Side-chain swaps in a nanobody against a Listeria PTS subunit

The target is the PTS sugar transporter subunit IIA from Listeria.

Target sequence: MRDLLIVTHGKFGEELIKSAAMIIGENESIHAISLMPEEGPTDLQQKIEQLIDQKPTLKDAIVMADLLGGTPCNVLLRMMDDHPNWAVYSGVNLPMILSFVNQQFLESEEDRIMADGKEGIVDIRVLKTSLLMDEDE

Starting nanobody, numbered sequentially along the chain: QVQLVESGGGLVQAGGTLKLSCAASGSISRMQAMAWYRQAPGKQRELVASILKLGSTYYADSVKGRFTISKDNAENTLYLRMNSLKPEDTAVYYCKAIRNIDGELVNYWGQGTQVTVSS

Structure prediction before any mutation:
């Protein structure tokens, strides 16, 4: 079972983990690395490498970045050559983290992270109308 | 396409209990919402209860406290437990599921099951 590494501008990833814990409890398999305002790509890569040295299971992690084309994602893209077993996603959201946790419990090797992330984004006005207005499809 | 098949309807005396089932042909764990509706003769179909993907529920005022919606993701089945049934609960009961497919909500309906409550 792979661990999850979240890499973001600022402490966004840390706060996502805290929010997920409110819903599903603490999970020791989920880690975050933050790019702080004074840091550059080299600083971020070093922080990731240091965490991997402490937790070698992250050599084969599921990885989520905040923004395609941002520094976290670009650093991860460069590091992928040394980590061919990483599964890397951008656009991290809470449904994606919940998807990871569900995979831990289901014995499924099906990776639903991208699908669950997308499906977790819903125009709630449309959902409410669909429930209350009895529309046929 | 997902198919929904309701069962468990029938004739029951007032004050009685029924449990409706809605078996889905596919996984219900990914449905954004599932719901029970009912339609009495000469009336519009109305929402009875709904359950969201993560378990939040809603009940119409007319059934609150008497009906319980639940689901079993492993069995791909939605349930409606109906207690303290009244003659005004007499209706065809329909199962509905809503799935988000690539940003669009798609609705699936069952065929309905008759519930008749005699005085």

All structures and outcomes here are computed predictions, and none has been checked by measurement.

1. Is the R30K+L52F+K96V design better than the starting nanobody, worse, or tied? Worse, by prediction. The swaps keep a positive charge in CDR1, put an aromatic ring in CDR2 and remove a charge at the base of CDR3. Neither nanobody can be placed reliably on the target, so contacts cannot explain the difference. The starting sequence remains the working design.

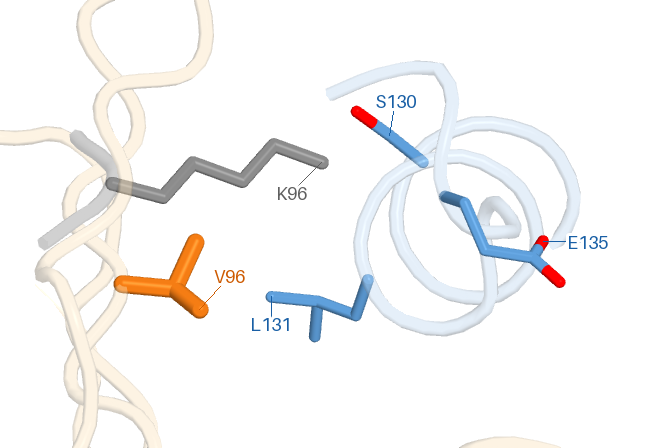
K96V near target Ser130, Leu131 and Glu135, with the old side chain in gray, the new one in orange and target residues in blue. These views use one predicted model apiece and draw its polar contacts as dashes; the text goes by what most predictions agree on, which may be fewer bonds.

2. Is R30L+R99S+L105F neutral as far as binding goes? No, it is predicted to be detrimental. The binder gives up an arginine in each of CDR1 and CDR3 and gains hydrophobic bulk at positions 30 and 105. Greasy side chains generally pay off when they find a matching surface, and no definite fit emerges here.

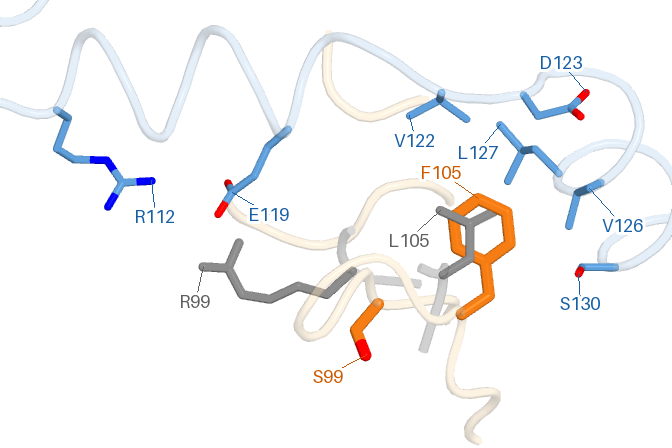
L105F and R99S with target residues including Arg112, Glu119, Val126 and Leu127.

3. Is complex formation favored or disfavored by R30Q+R99S+L105I? Disfavored, in the model. The same binder arginines go, this time both for neutral polar residues, while Leu105 in CDR3 becomes its isomer, which branches closer to the backbone. The binding mode is still unresolved, and the swaps are dropped.

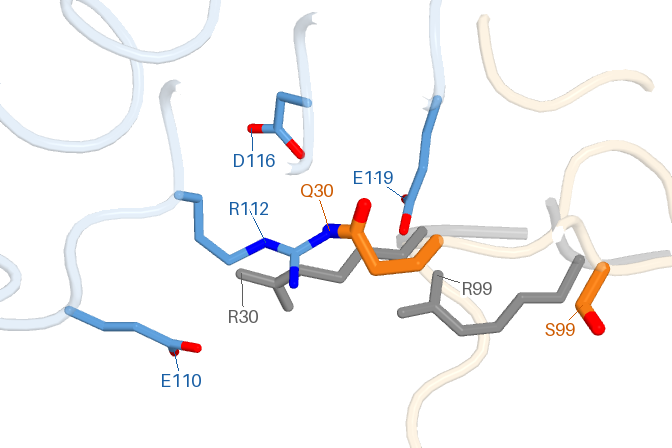
R30Q and R99S with target Glu110, Arg112, Asp116 and Glu119.

4. Is R30F+L52S+N107D tolerated without loss of affinity? No, predicted affinity falls. CDR1 trades a charge for a ring, CDR2 trades a hydrophobic side chain for a small hydroxyl, and CDR3 gains an acid. With no dependable picture of the complex, we cannot say which change matters.

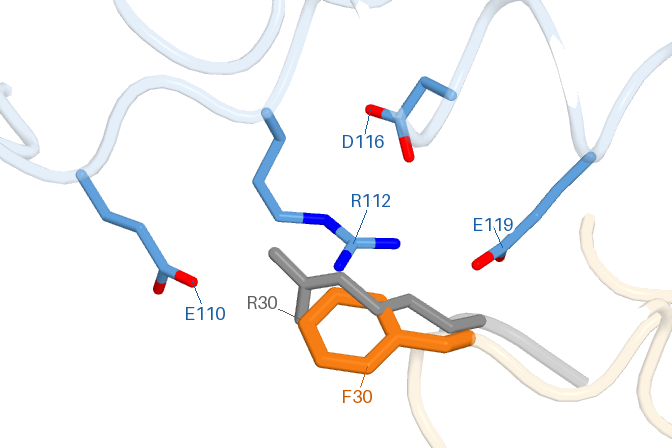
R30F alongside target Glu110, Arg112, Asp116 and Glu119.

5. True or false: relative to the working design, R30I+N107Y would favor binding? False; predicted binding is about the same. Contacts can now be read, however. Binder Ile30 in CDR1 grazes target Arg112 and Glu119, while Tyr107 in CDR3 lies against target Ser130 and hydrogen-bonds to it. A plausible set of contacts need not amount to an improvement, and neither swap is kept.

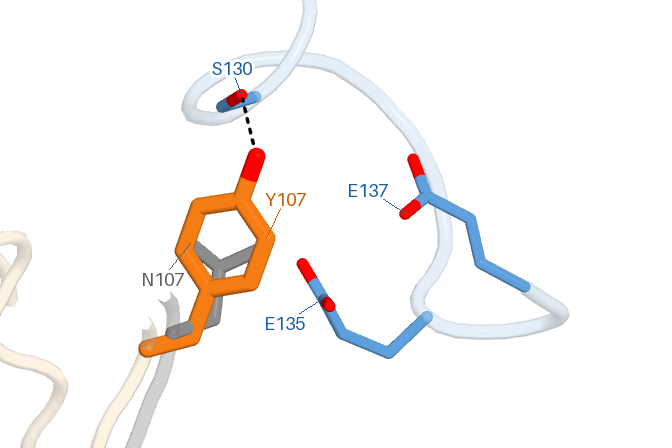
N107Y with target Ser130, Glu135 and Glu137.

6. What is the verdict on K96T+R99M+N100Q? Roughly neutral, as computed. All the swaps fall in CDR3, where they remove two positive charges and lengthen an amide side chain. Neither this design nor the working design settles convincingly on the target, so the tie says little about what these residues could do in an interface. The starting sequence stays.

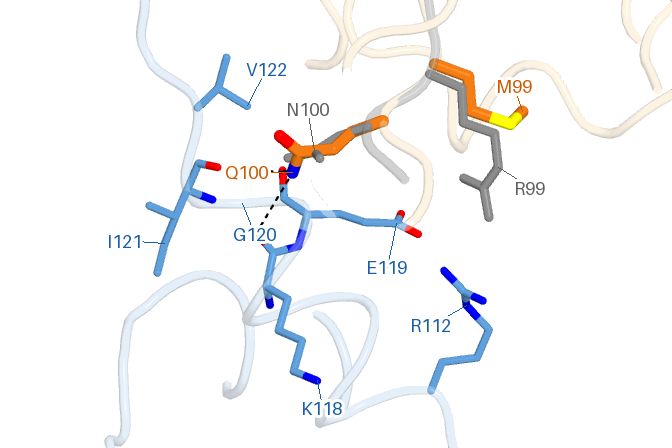
N100Q and R99M with target Arg112 and the stretch from Lys118 to Val122.

7. Does A33N+S50G+R99S come out better, worse or tied? Worse, the model says. A small nonpolar residue in CDR1 becomes an amide, CDR2 gains a flexible glycine, and CDR3 loses a long cationic side chain. The position on the target remains uncertain, which leaves the decline unexplained.

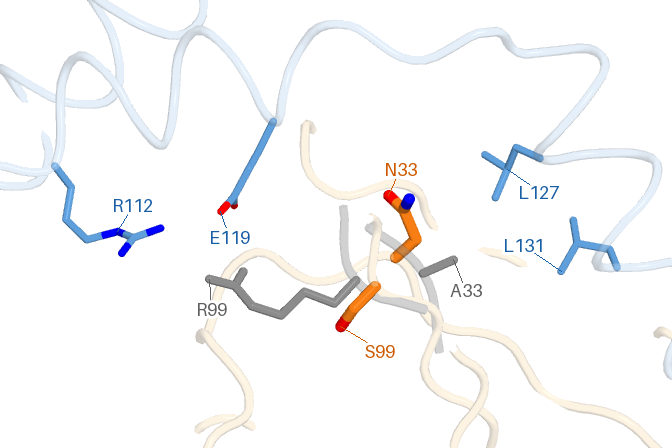
A33N and R99S with target Arg112, Glu119, Leu127 and Leu131.

8. Does R30K+K96D+L105F leave binding unchanged? No, it is expected to weaken it. The CDR1 swap is conservative, but CDR3 undergoes a charge reversal at position 96 and takes on a ring at 105. It is tempting to blame the reversal, yet it is not tested alone and there are no trustworthy contacts to consult.

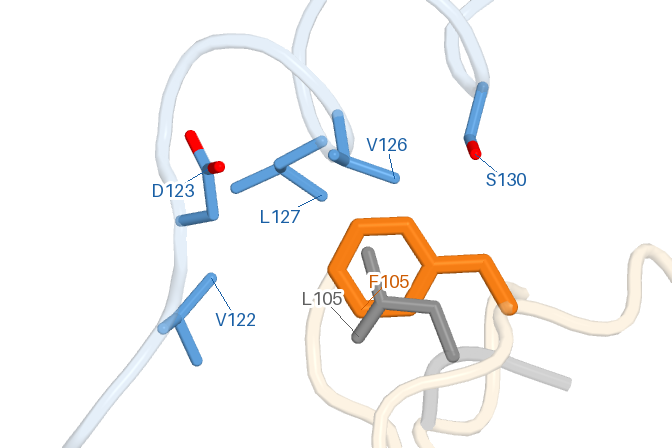
L105F with target Val122, Asp123, Val126, Leu127 and Ser130.

9. Does R30N+L105S+N107K favor or disfavor the complex? The prediction is that it disfavors it. In effect, a positive charge moves from CDR1 to CDR3, and the binder's hydrophobic Leu105 shrinks to a polar serine. No clear docking arrangement results, and the working design is unchanged.

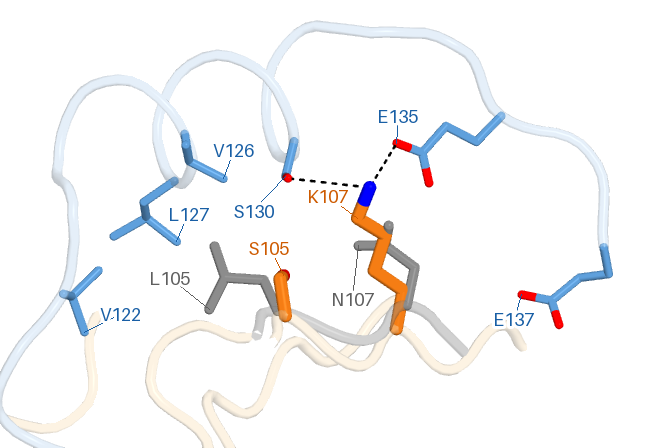
N107K and L105S with target residues including Val126, Leu127, Ser130 and Glu135.

10. Can the nanobody take Q32N+I98Q+L105T without losing affinity? No, computed affinity drops. An amide in CDR1 gets shorter, and two aliphatic residues in CDR3 turn polar. That may leave the loop with less nonpolar surface to bury, although without a credible complex this is only an inference from chemistry.

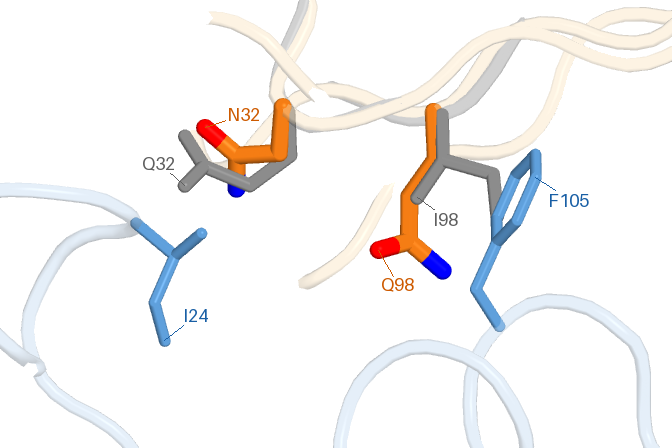
I98Q and Q32N with target Ile24 and Phe105, the old binder laid onto the new pose.

11. Is it true or false that R30V+L54A+K96R would favor binding? True, and the predicted gain is large. The nanobody now takes a defined position. Val30 in CDR1 rests against Arg112 in a target helix, where the original arginine might have met repulsion. Charge cannot be the whole story, since other neutral residues at position 30 came with no gain.

In CDR3, Arg96 hydrogen-bonds to both the backbone and the side chain of target Ser130, plausibly because arginine reaches farther and offers more donors than lysine. Ala54 in CDR2 makes no lasting contact. The credit cannot be divided, and all three swaps enter the working design.

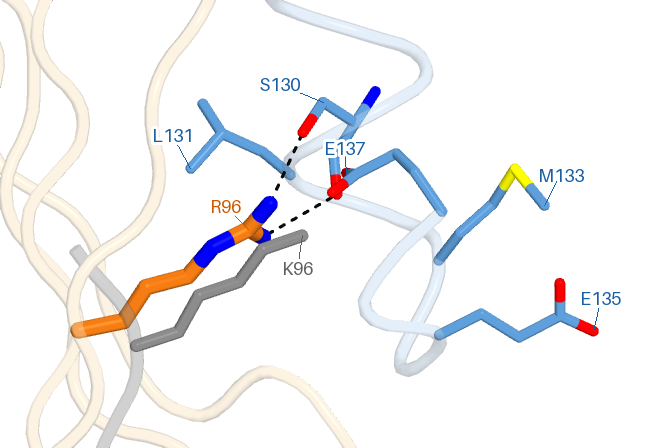
K96R with target Ser130, Leu131, Met133, Glu135 and Glu137.

12. How should we judge A33V+L52Y+N107T? Beneficial, by prediction. Ala33 in CDR1 only brushed target Leu127 and Leu131, whereas valine sits snugly against both, suggesting that its extra methyl groups fill space over this hydrophobic helix face. Tyr52 in CDR2 lightly touches both leucines, where Leu52 reached only Leu127. Thr107 in CDR3 gives up the asparagine's faint contact with target Ser130.

Elsewhere, the binder's framework residues Tyr37 and Trp109 close onto target Met133, while its Gln32 loses contact with target Val122. Improved nonpolar packing is a likely reason for the gain, and the three swaps are carried forward together.

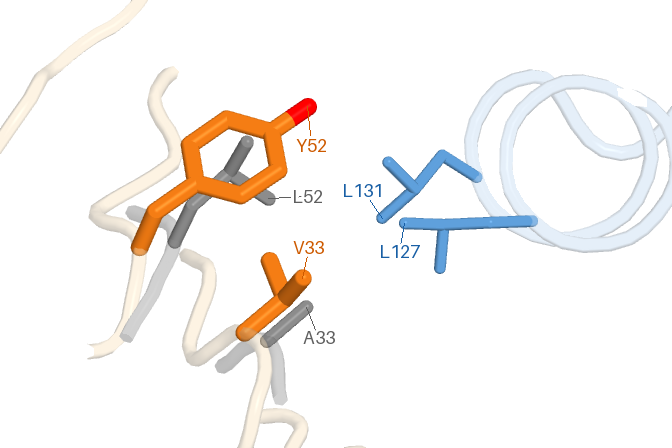
A33V and L52Y with target Leu127 and Leu131.

13. Would you call V30T+Y52H+L105F better, worse or a tie? Far worse in the model, which no longer places the binder reliably. In the working design, Val30 meets target Arg112, Tyr52 skims the target leucines, and Leu105 lies against target Val126 and Leu127. Threonine keeps valine's shape but adds a hydroxyl, histidine offers a smaller polar ring, and phenylalanine may fit the helix less well than leucine. Any of these could contribute, and none is kept.

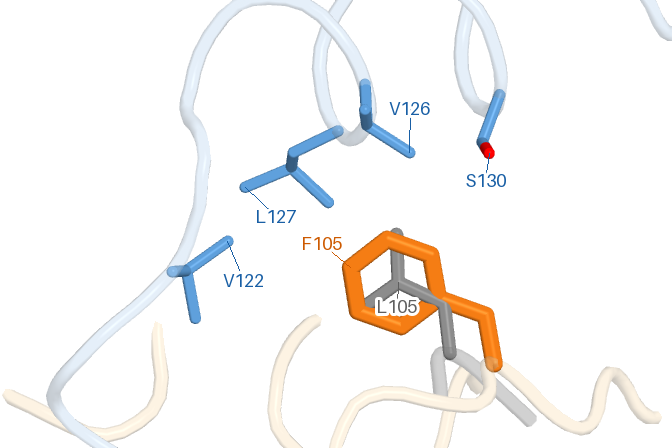
L105F with target Val122, Val126, Leu127 and Ser130.

14. Is S56F+E104K a neutral change for binding? No, it is predicted to be beneficial. Ser56 in CDR2 had no persistent partner, but phenylalanine reaches target Ile23, on a helix far away in sequence from the other contacts. Position 104 in CDR3 has no steady contact as either glutamate or lysine. The new hydrophobic contact is the simpler explanation, though a longer-range effect of the charge reversal cannot be excluded. Both swaps join the working design.

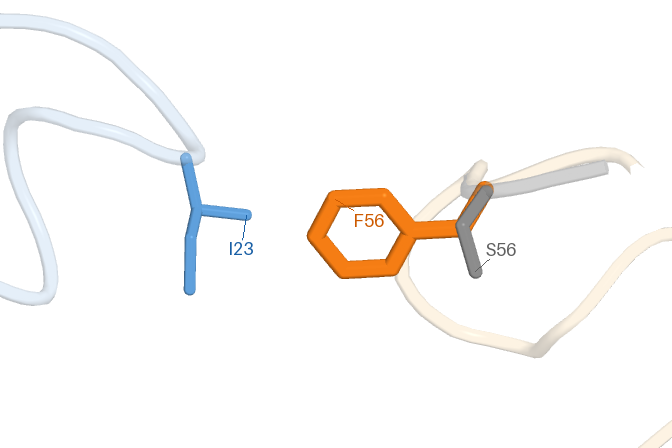
S56F with target Ile23.

15. Is association with the target favored or disfavored by V33G+Y52K? Strongly disfavored, according to the prediction, and the binding mode becomes uncertain. Binder Val33 was nestled against target Leu127, and glycine has no side chain to take its place. Lysine puts a charge where binder Tyr52 skirted target Leu127 and Leu131. Both swaps plausibly spoil the match to the same nonpolar patch, and both are discarded.

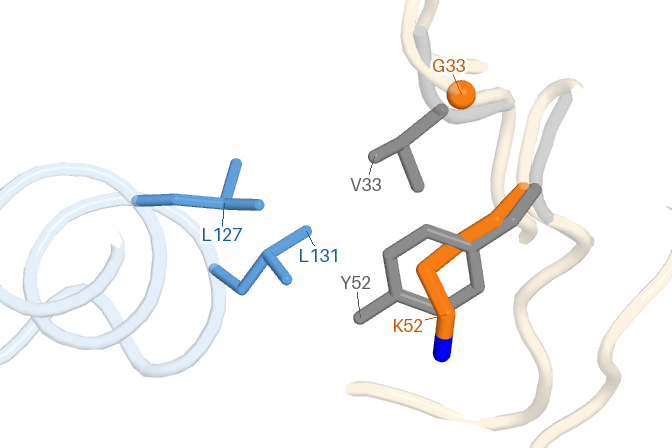
Y52K and V33G with target Leu127 and Leu131, the variant laid onto the earlier design's pose.

16. Is affinity preserved with Q32R+R99K+L105T? No, predicted affinity falls sharply, and no well-defined complex remains. In the working design, Gln32 hydrogen-bonds to the backbone of target Glu119, and Arg99 forms a salt bridge with that glutamate while lying close to the like charge of target Arg112. A bulkier, charged residue at 32 and a shorter one at 99 may upset this arrangement. Threonine at 105 also offers target Val126 and Leu127 less hydrophobic surface. The working design stands.

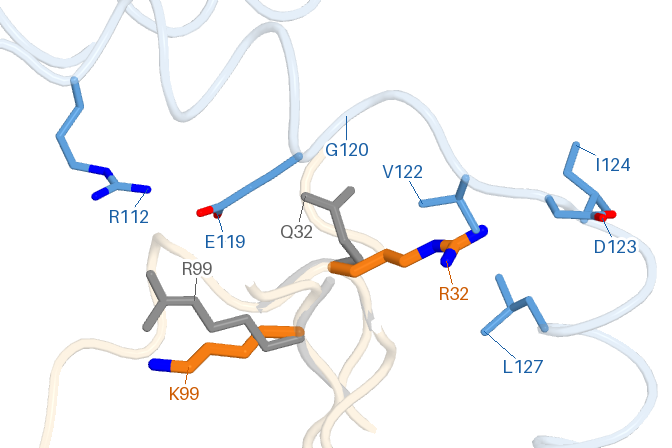
Q32R and R99K with target residues including Arg112, Glu119 and Val122, the variant laid onto the earlier design's pose.

17. True or false: V33Q+R99M+L105I would improve on the working design? False; modelled binding is much weaker, with no settled orientation. Methionine at binder position 99 removes the like charge near target Arg112, but it cannot form the salt bridge to target Glu119. Gln33 brings a longer polar group to where valine met target Leu127, and Ile105 reshapes another side chain facing that helix. Any relief from repulsion appears to be outweighed, so the swaps are left behind.

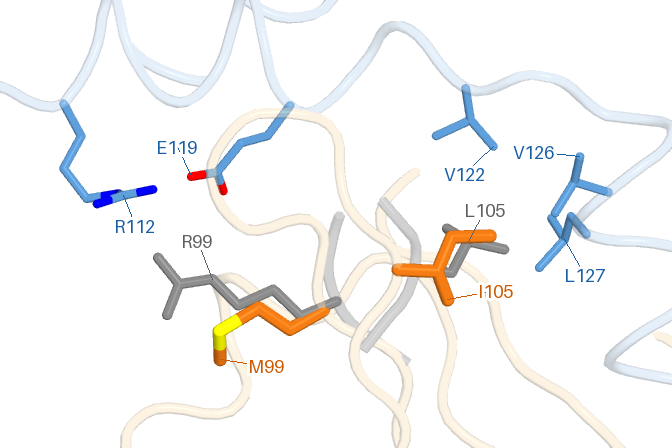
L105I and R99M with target Arg112, Glu119, Val122, Val126 and Leu127, the variant laid onto the earlier design's pose.

18. What verdict does Y52L+R96Y+I98D earn? Highly detrimental, as predicted, with the binder's placement again in doubt. Tyrosine is unlikely to reproduce the hydrogen bonds from binder Arg96 to target Ser130. Aspartate puts a charge where binder Ile98 lay against target Leu127 and Leu131, and burying an unpaired charge is costly. Leu52 was compatible with a defined complex in design 11, so suspicion falls mainly on the CDR3 swaps, though neither is isolated. None is adopted.

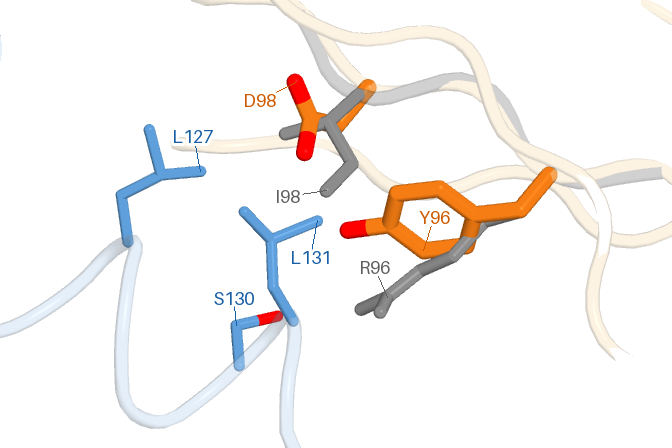
R96Y and I98D with target Leu127, Ser130 and Leu131, the variant laid onto the earlier design's pose.

The best overall is design 14, which carries R30V+A33V+L52Y+L54A+S56F+K96R+E104K+N107T. It is predicted to bind far better than the starting nanobody, through a confidently modelled interface.

Its sequence: QVQLVESGGGLVQAGGTLKLSCAASGSISVMQVMAWYRQAPGKQRELVASIYKAGFTYYADSVKGRFTISKDNAENTLYLRMNSLKPEDTAVYYCRAIRNIDGKLVTYWGQGTQVTVSS

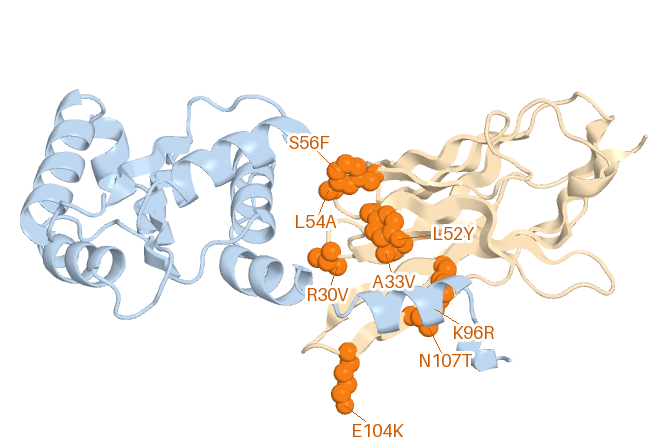
The whole final complex, with the target in pale blue, the binder in pale orange and the side chains that differ from the start as orange spheres.

What, then, does this target want from a binder? The predictions favor aliphatic side chains over the helix face formed by target Val126, Leu127 and Leu131, supplied by binder Val33, Ile98 and Leu105, with Tyr52 at the edge. Around that core they favor a compact nonpolar Val30 against target Arg112, and aromatic rings on other hydrophobic residues: Phe56 on target Ile23, and Tyr37 and Trp109 on target Met133.

The favored design also has polar anchors. Binder Arg96 hydrogen-bonds to target Ser130, and binder Tyr37 to the backbone of target Leu131. The amide residues Gln32 and Asn100 engage the target backbone at Glu119, with Asn100 also reaching Ile121. Binder Lys53 and Arg99 pair with target Asp116 and Glu119, respectively.

The predictions argue against charged or polar replacements facing the target leucines, against stripping the side chain from binder position 33, and against giving up Arg96 or Arg99. Every design that replaces binder Leu105 also fares worse, even when the replacement is hydrophobic. Because the swaps always come in groups, each preference at a single position remains an inference.